Side-chain swaps in a nanobody against an Actinomycetes lipase

The target was a lipase from Actinomycetes, possibly one domain of it: MTIKRGHPHRFAITARDVSFLLDRLTGRHPAWRNAGLIDQSRIAMAGHSIGGSAAVAAMATDPRIRAGIDMDGGVFSPVPAGGLGGRPFMLLGAQESRPGQTGTGEASWDPNWQRLDGWKRWITLDDSNHFTFTDWPTMSDQLGLPPLSPLPGARSVDLTRRYVGAFFDQHLKGVPQPLLDGPSPEAPEVRFHHP

The starting nanobody, numbered sequentially along its chain: QVQLVETGGGLVQAGGSLRLSCVASGGTSSIILMGWFRQAPGKERDFVAGIYLGDGFTYYQDSVKGRFTISRDNAKNTVYLQMNSLKPEDTAVYYCKARSAGGFTGSDDGVVWGRGTLVTVSS

All structures and binding effects here were computed rather than measured, and may be mistaken.

The first mutant combined Y to P at position 52, D to W at position 55 and F to M at position 104. In the binder's CDR2, Y52 had hydrogen-bonded to the backbone of target P63 and packed against P63 and R66, while D55 formed a salt bridge with R66. In CDR3, F104 had touched target R16. The predicted call was reduced binding. No reliable pose emerged, and no single swap could be blamed.

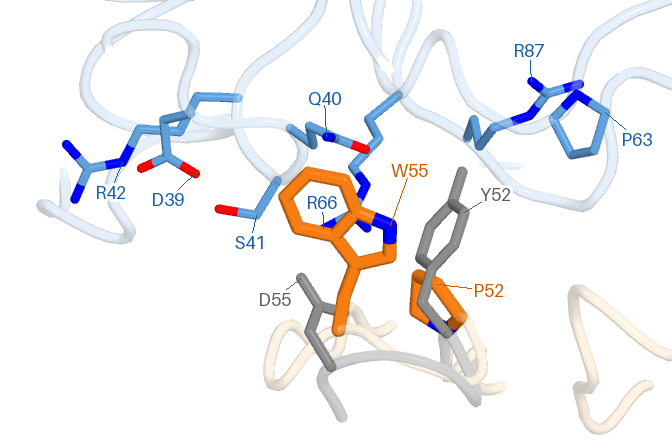
Swaps Y to P at position 52 and D to W at position 55 overlaid on the parent pose, with old side chains gray, new ones orange and target residues, including P63 and R66, blue. In every panel, a dashed line is a polar contact in that particular model; some don't hold up in repeat predictions, and the text doesn't count them.

Next came R to Q at position 99 in CDR3, where the arginine had hydrogen-bonded to the backbone of target A60. With this swap, the modelled complex seemed more tightly bound. Q99 rested against target P63, so a shorter, neutral side chain may have fitted better beside the proline. It entered the parent sequence, the running best from which each mutant was made.

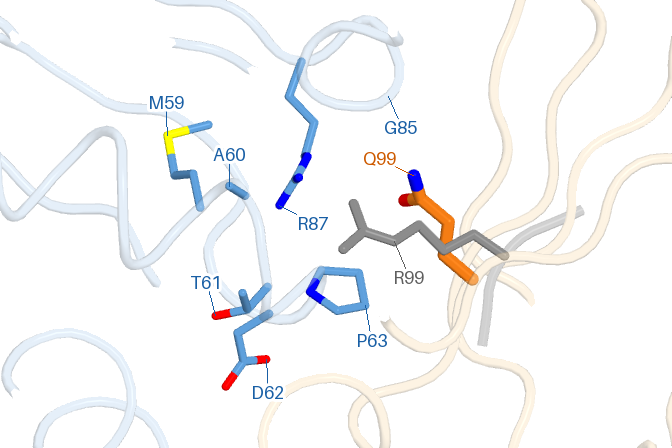
R to Q at position 99, with target A60, T61 and P63.

The swap Y to S at position 59 replaced a CDR2 tyrosine that hydrogen-bonded to the backbone of target G85 and lay against G86 and R87. It was notable for greatly impairing predicted binding. The binder could not be placed confidently, probably because serine lacked the ring's reach and packing surface.

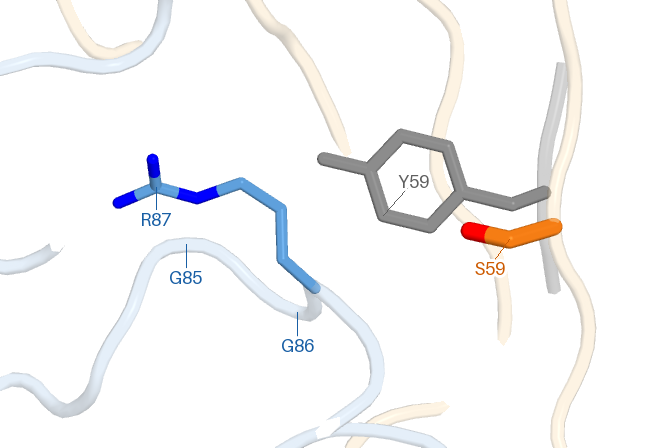
Y to S at position 59, with target G85, G86 and R87.

Y to F at position 52 removed the hydroxyl from the tyrosine that contacted target P63 and R66. For this mutant, predicted affinity declined. F52 packed against target R66 and R87 but neither bonded to nor lay against P63, suggesting that the hydroxyl had held the ring in place.

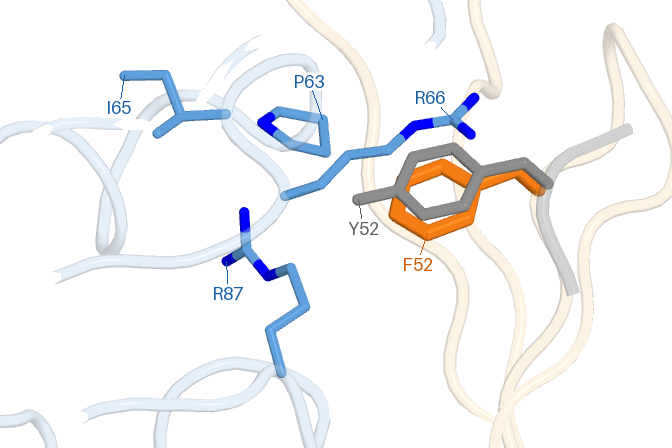
Y to F at position 52, with target P63, R66 and R87.

Y to L at position 52 put a branched aliphatic side chain where the ring had met target P63 and R66. The prediction was much weaker binding, with no dependable pose. Hydrophobic character alone was apparently insufficient.

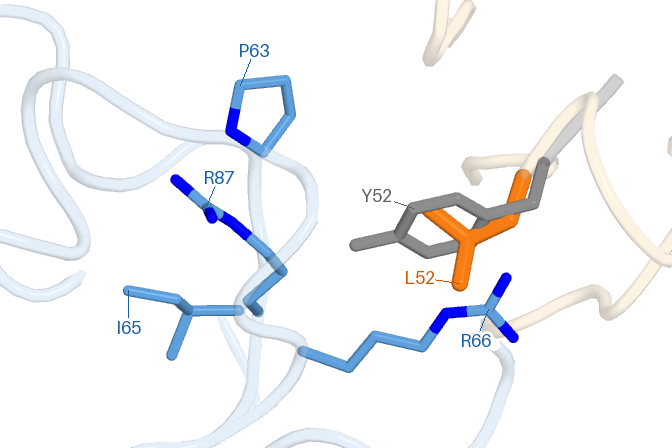
Y to L at position 52, overlaid on the parent pose near target P63 and R66.

Y to Q at position 52 exchanged the same ring, with its bond to target P63, for a flexible amide. With glutamine, the computed complex seemed far more loosely bound, and its geometry was uncertain. An amide can donate a hydrogen bond, but this site probably needed a flat ring as well.

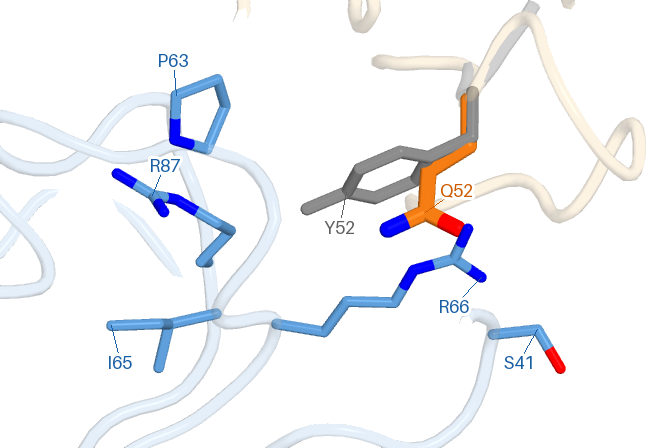
Y to Q at position 52, overlaid on the parent pose near target S41, P63 and R66.

Another mutant joined I to D at position 32, Y to R at position 52 and F to Y at position 104. Binder I32, in CDR1, had touched target P63 and R64, Y52 had engaged target P63 and R66, and F104 had met target R16 and S19, with a backbone hydrogen bond to R16. The combination sharply impaired predicted binding and gave no trustworthy pose. Repulsion between the new arginine and target R66 was one possible cause, though the swaps were not separated.

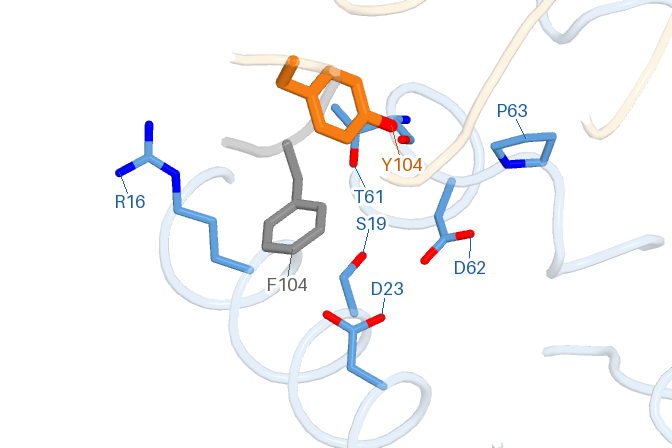
F to Y at position 104, overlaid on the parent pose near target R16, S19 and D23.

S to R at position 100 changed a CDR3 residue that only grazed target P63. For this mutant, expected affinity fell. R100 also just brushed the proline, while binder F104 gained contact with target T61. These contacts did not explain the decline.

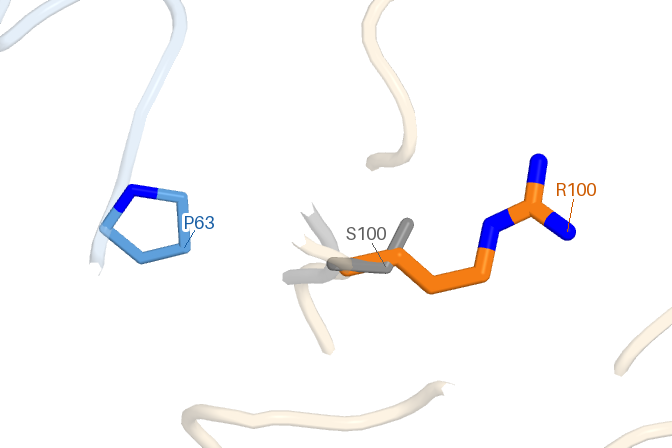
S to R at position 100, with target P63.

L to Y at position 33 enlarged a CDR1 residue that rested on target P63. The predicted call was enhanced binding. Y33 kept that contact and reached target G85, packing against it and hydrogen-bonding to its backbone, which plausibly supplied the gain. Binder Y59 moved its hydrogen bond from target G85 to the R66 backbone and picked up P88, while binder F37 lost touch with G85. The swap was carried forward.

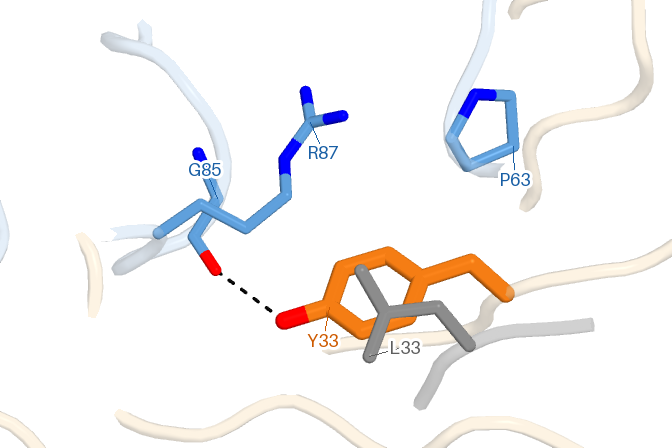
L to Y at position 33, with target P63, G85 and R87.

Y to S at position 59 was then made in the new parent sequence, where the tyrosine bonded to the backbone of target R66 and lay along G86, R87 and P88. With serine, the modelled complex seemed much more loosely bound and had no settled pose. Binder Y33 apparently could not make up for the missing ring.

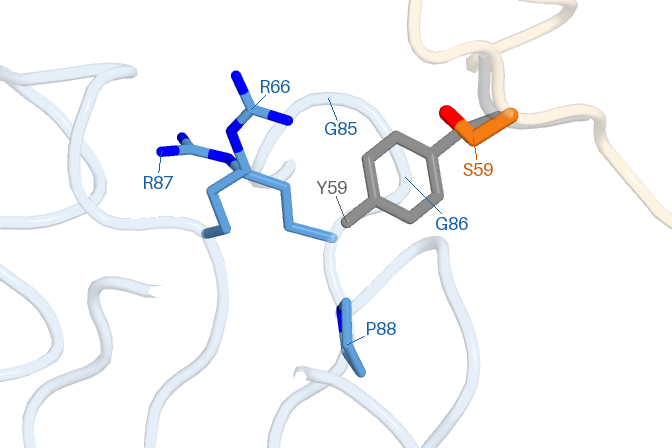
Y to S at position 59, overlaid on the parent pose near target R66, R87 and P88.

I to D at position 32, Y to F at position 52 and S to Y at position 100 came together. The isoleucine had contacted target P63 and R64, the tyrosine P63 and R66, and the serine, faintly, T61 and P63. This mutant stood out for severely impairing predicted binding, with no reliable placement. The phenylalanine had already been unfavorable alone, and a charged aspartate against the proline may have added a cost.

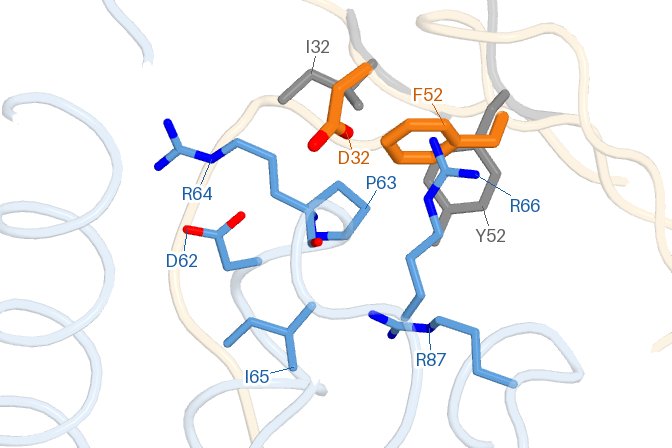
I to D at position 32 and Y to F at position 52, overlaid on the parent pose near target P63, R64 and R66.

G to L at position 102 added a side chain where the CDR3 backbone hydrogen-bonded to the backbone of target T61. For this mutant, computed affinity declined. L102 made no lasting target contact, perhaps because the loop needed glycine's flexibility to approach closely.

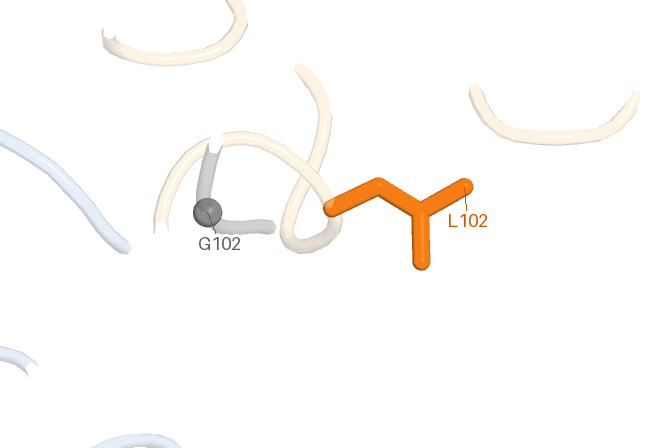
G to L at position 102, with the parent binder overlaid on the new pose and no target residue near enough to draw.

K to R at position 97 altered a CDR3 residue that, in this parent sequence, had no consistent contact with the target. The prediction was stronger binding. R97 only skimmed target G85, and the backbone bond between binder G102 and target T61 disappeared, so the contacts offered no clear explanation. R97 joined the parent sequence.

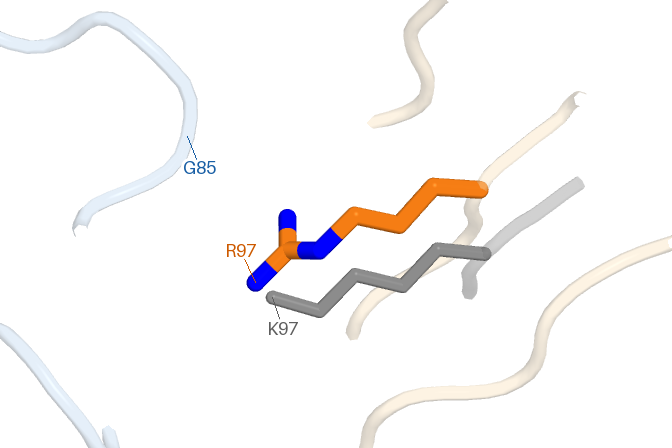
K to R at position 97, with target G85.

The next mutant carried Y to S at position 33, Y to Q at position 59 and A to D at position 101. Binder Y33 had covered target P63 and G85 and bonded to the G85 backbone. Y59 had bonded to the backbone of target R66 and touched R87 and P88, and A101 had rested on target R64. With these swaps, the predicted complex seemed far looser and lacked a credible pose. Losing both rings was a likely cause, although the aspartate could have contributed.

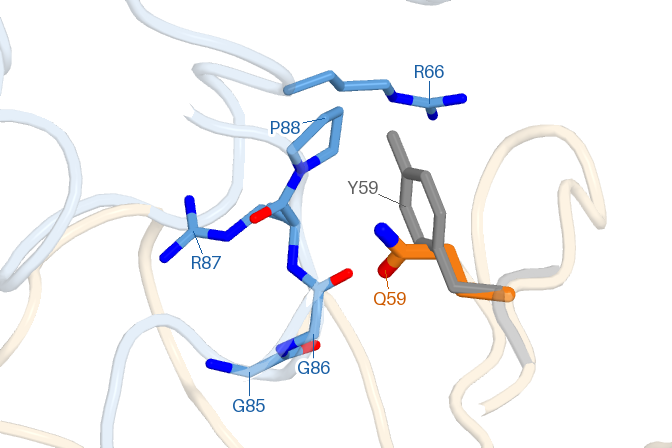
Y to Q at position 59, overlaid on the parent pose near target R66, R87 and P88.

D to Q at position 55 put a neutral amide in place of the carboxylate paired with target R66. The swap deserved attention because it greatly weakened predicted binding. No convincing pose remained, suggesting that the salt bridge had helped anchor CDR2.

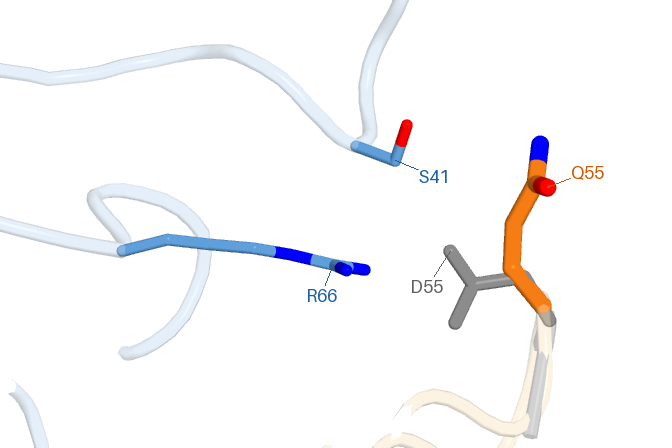
D to Q at position 55, overlaid on the parent pose near target S41 and R66.

I to L at position 32 shifted the branch point of a side chain lying against target P63 and R64. For this mutant, predicted affinity held about steady. L32 kept the same contacts, so either hydrophobic shape appeared acceptable. The parent sequence retained I32.

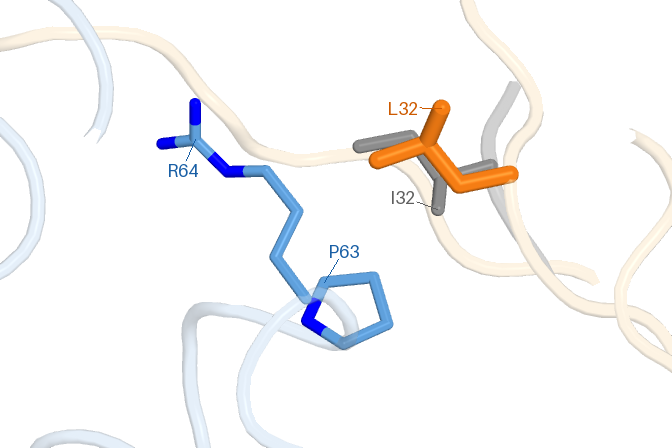
I to L at position 32, with target P63 and R64.

Y to L at position 33 was combined with F to Y at position 57 and A to N at position 101. Binder Y33 had engaged target P63 and G85, F57 in CDR2 had grazed target R66, and A101 had touched target R64. The predicted call was enhanced binding, and all three swaps were kept. The restored L33 touched only target P63, Y57 lightly brushed target R66 and H171, and N101 packed against target D62. Binder Y59 returned its hydrogen bond from target R66 to G85 and left P88. No swap could be credited alone, but tyrosine at position 33 was evidently dispensable in this setting.

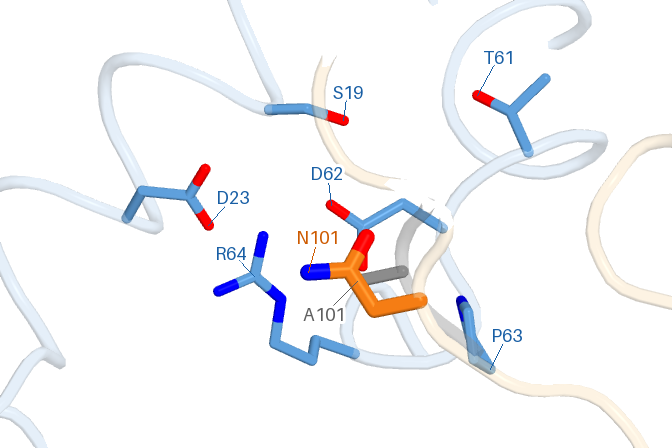
A to N at position 101, with target D62, P63 and R64.

F to H at position 104 replaced a ring that by then had no stable target contact. With histidine, the modelled complex seemed about as tightly bound. H104 made a backbone hydrogen bond to target R16 and also bonded to D23, while binder G102 and G103 formed backbone bonds with target T61. These bonds may only have repaid the cost of displacing water, and the swap was not kept.

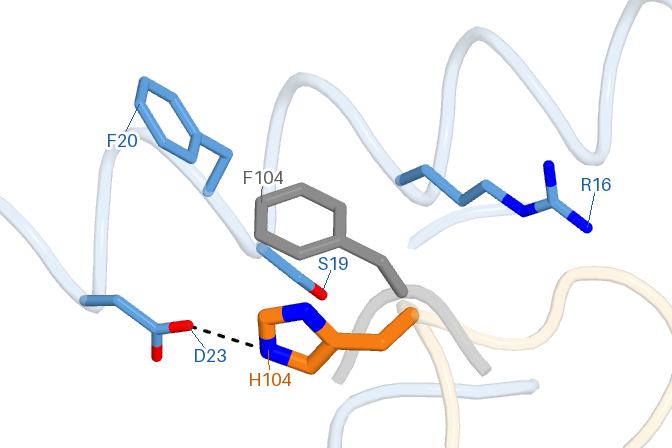
F to H at position 104, with target R16, S19 and D23.

The best design overall, predicted to bind far better than the start, differed from it by Y57, R97, Q99 and N101: QVQLVETGGGLVQAGGSLRLSCVASGGTSSIILMGWFRQAPGKERDFVAGIYLGDGYTYYQDSVKGRFTISRDNAKNTVYLQMNSLKPEDTAVYYCRAQSNGGFTGSDDGVVWGRGTLVTVSS

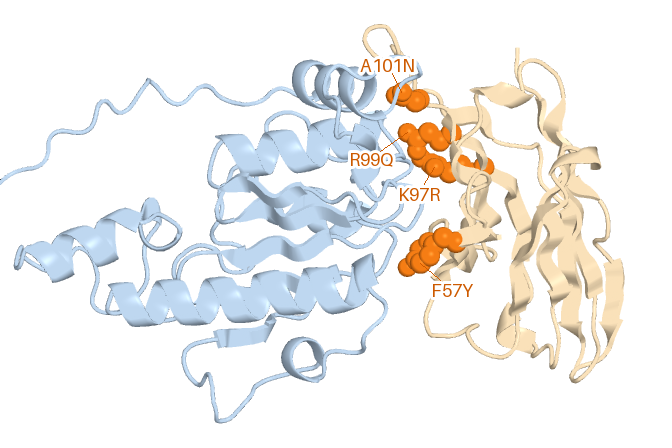
The final complex, with the target pale blue, the binder pale orange and side chains that differ from the start as orange spheres.

The predictions favored a binder that covered the target's loops around P63 to R66 and G85 to R87, with CDR2 supplying the anchors. They favored tyrosine at position 52, combining ring packing with a hydrogen bond to the target P63 backbone, aspartate at position 55 to pair with target R66, and tyrosine at position 59 to reach the target G85 backbone. In the confidently modelled final interface, hydrophobic binder residues I32 and L33 lay against target P63, while framework F37 and F47 covered target G85.

In CDR3, the predictions preferred arginine at position 97 and glutamine at position 99, which ended up against target P63 and bonded to the A60 backbone. Binder N101 and D109 touched target D62 and T61 respectively, though neither was tested alone. The changes to avoid were replacing either anchoring tyrosine, neutralizing D55, and putting arginine at position 100 or leucine at position 102. Extra hydrogen bonds around position 104 brought no clear predicted gain.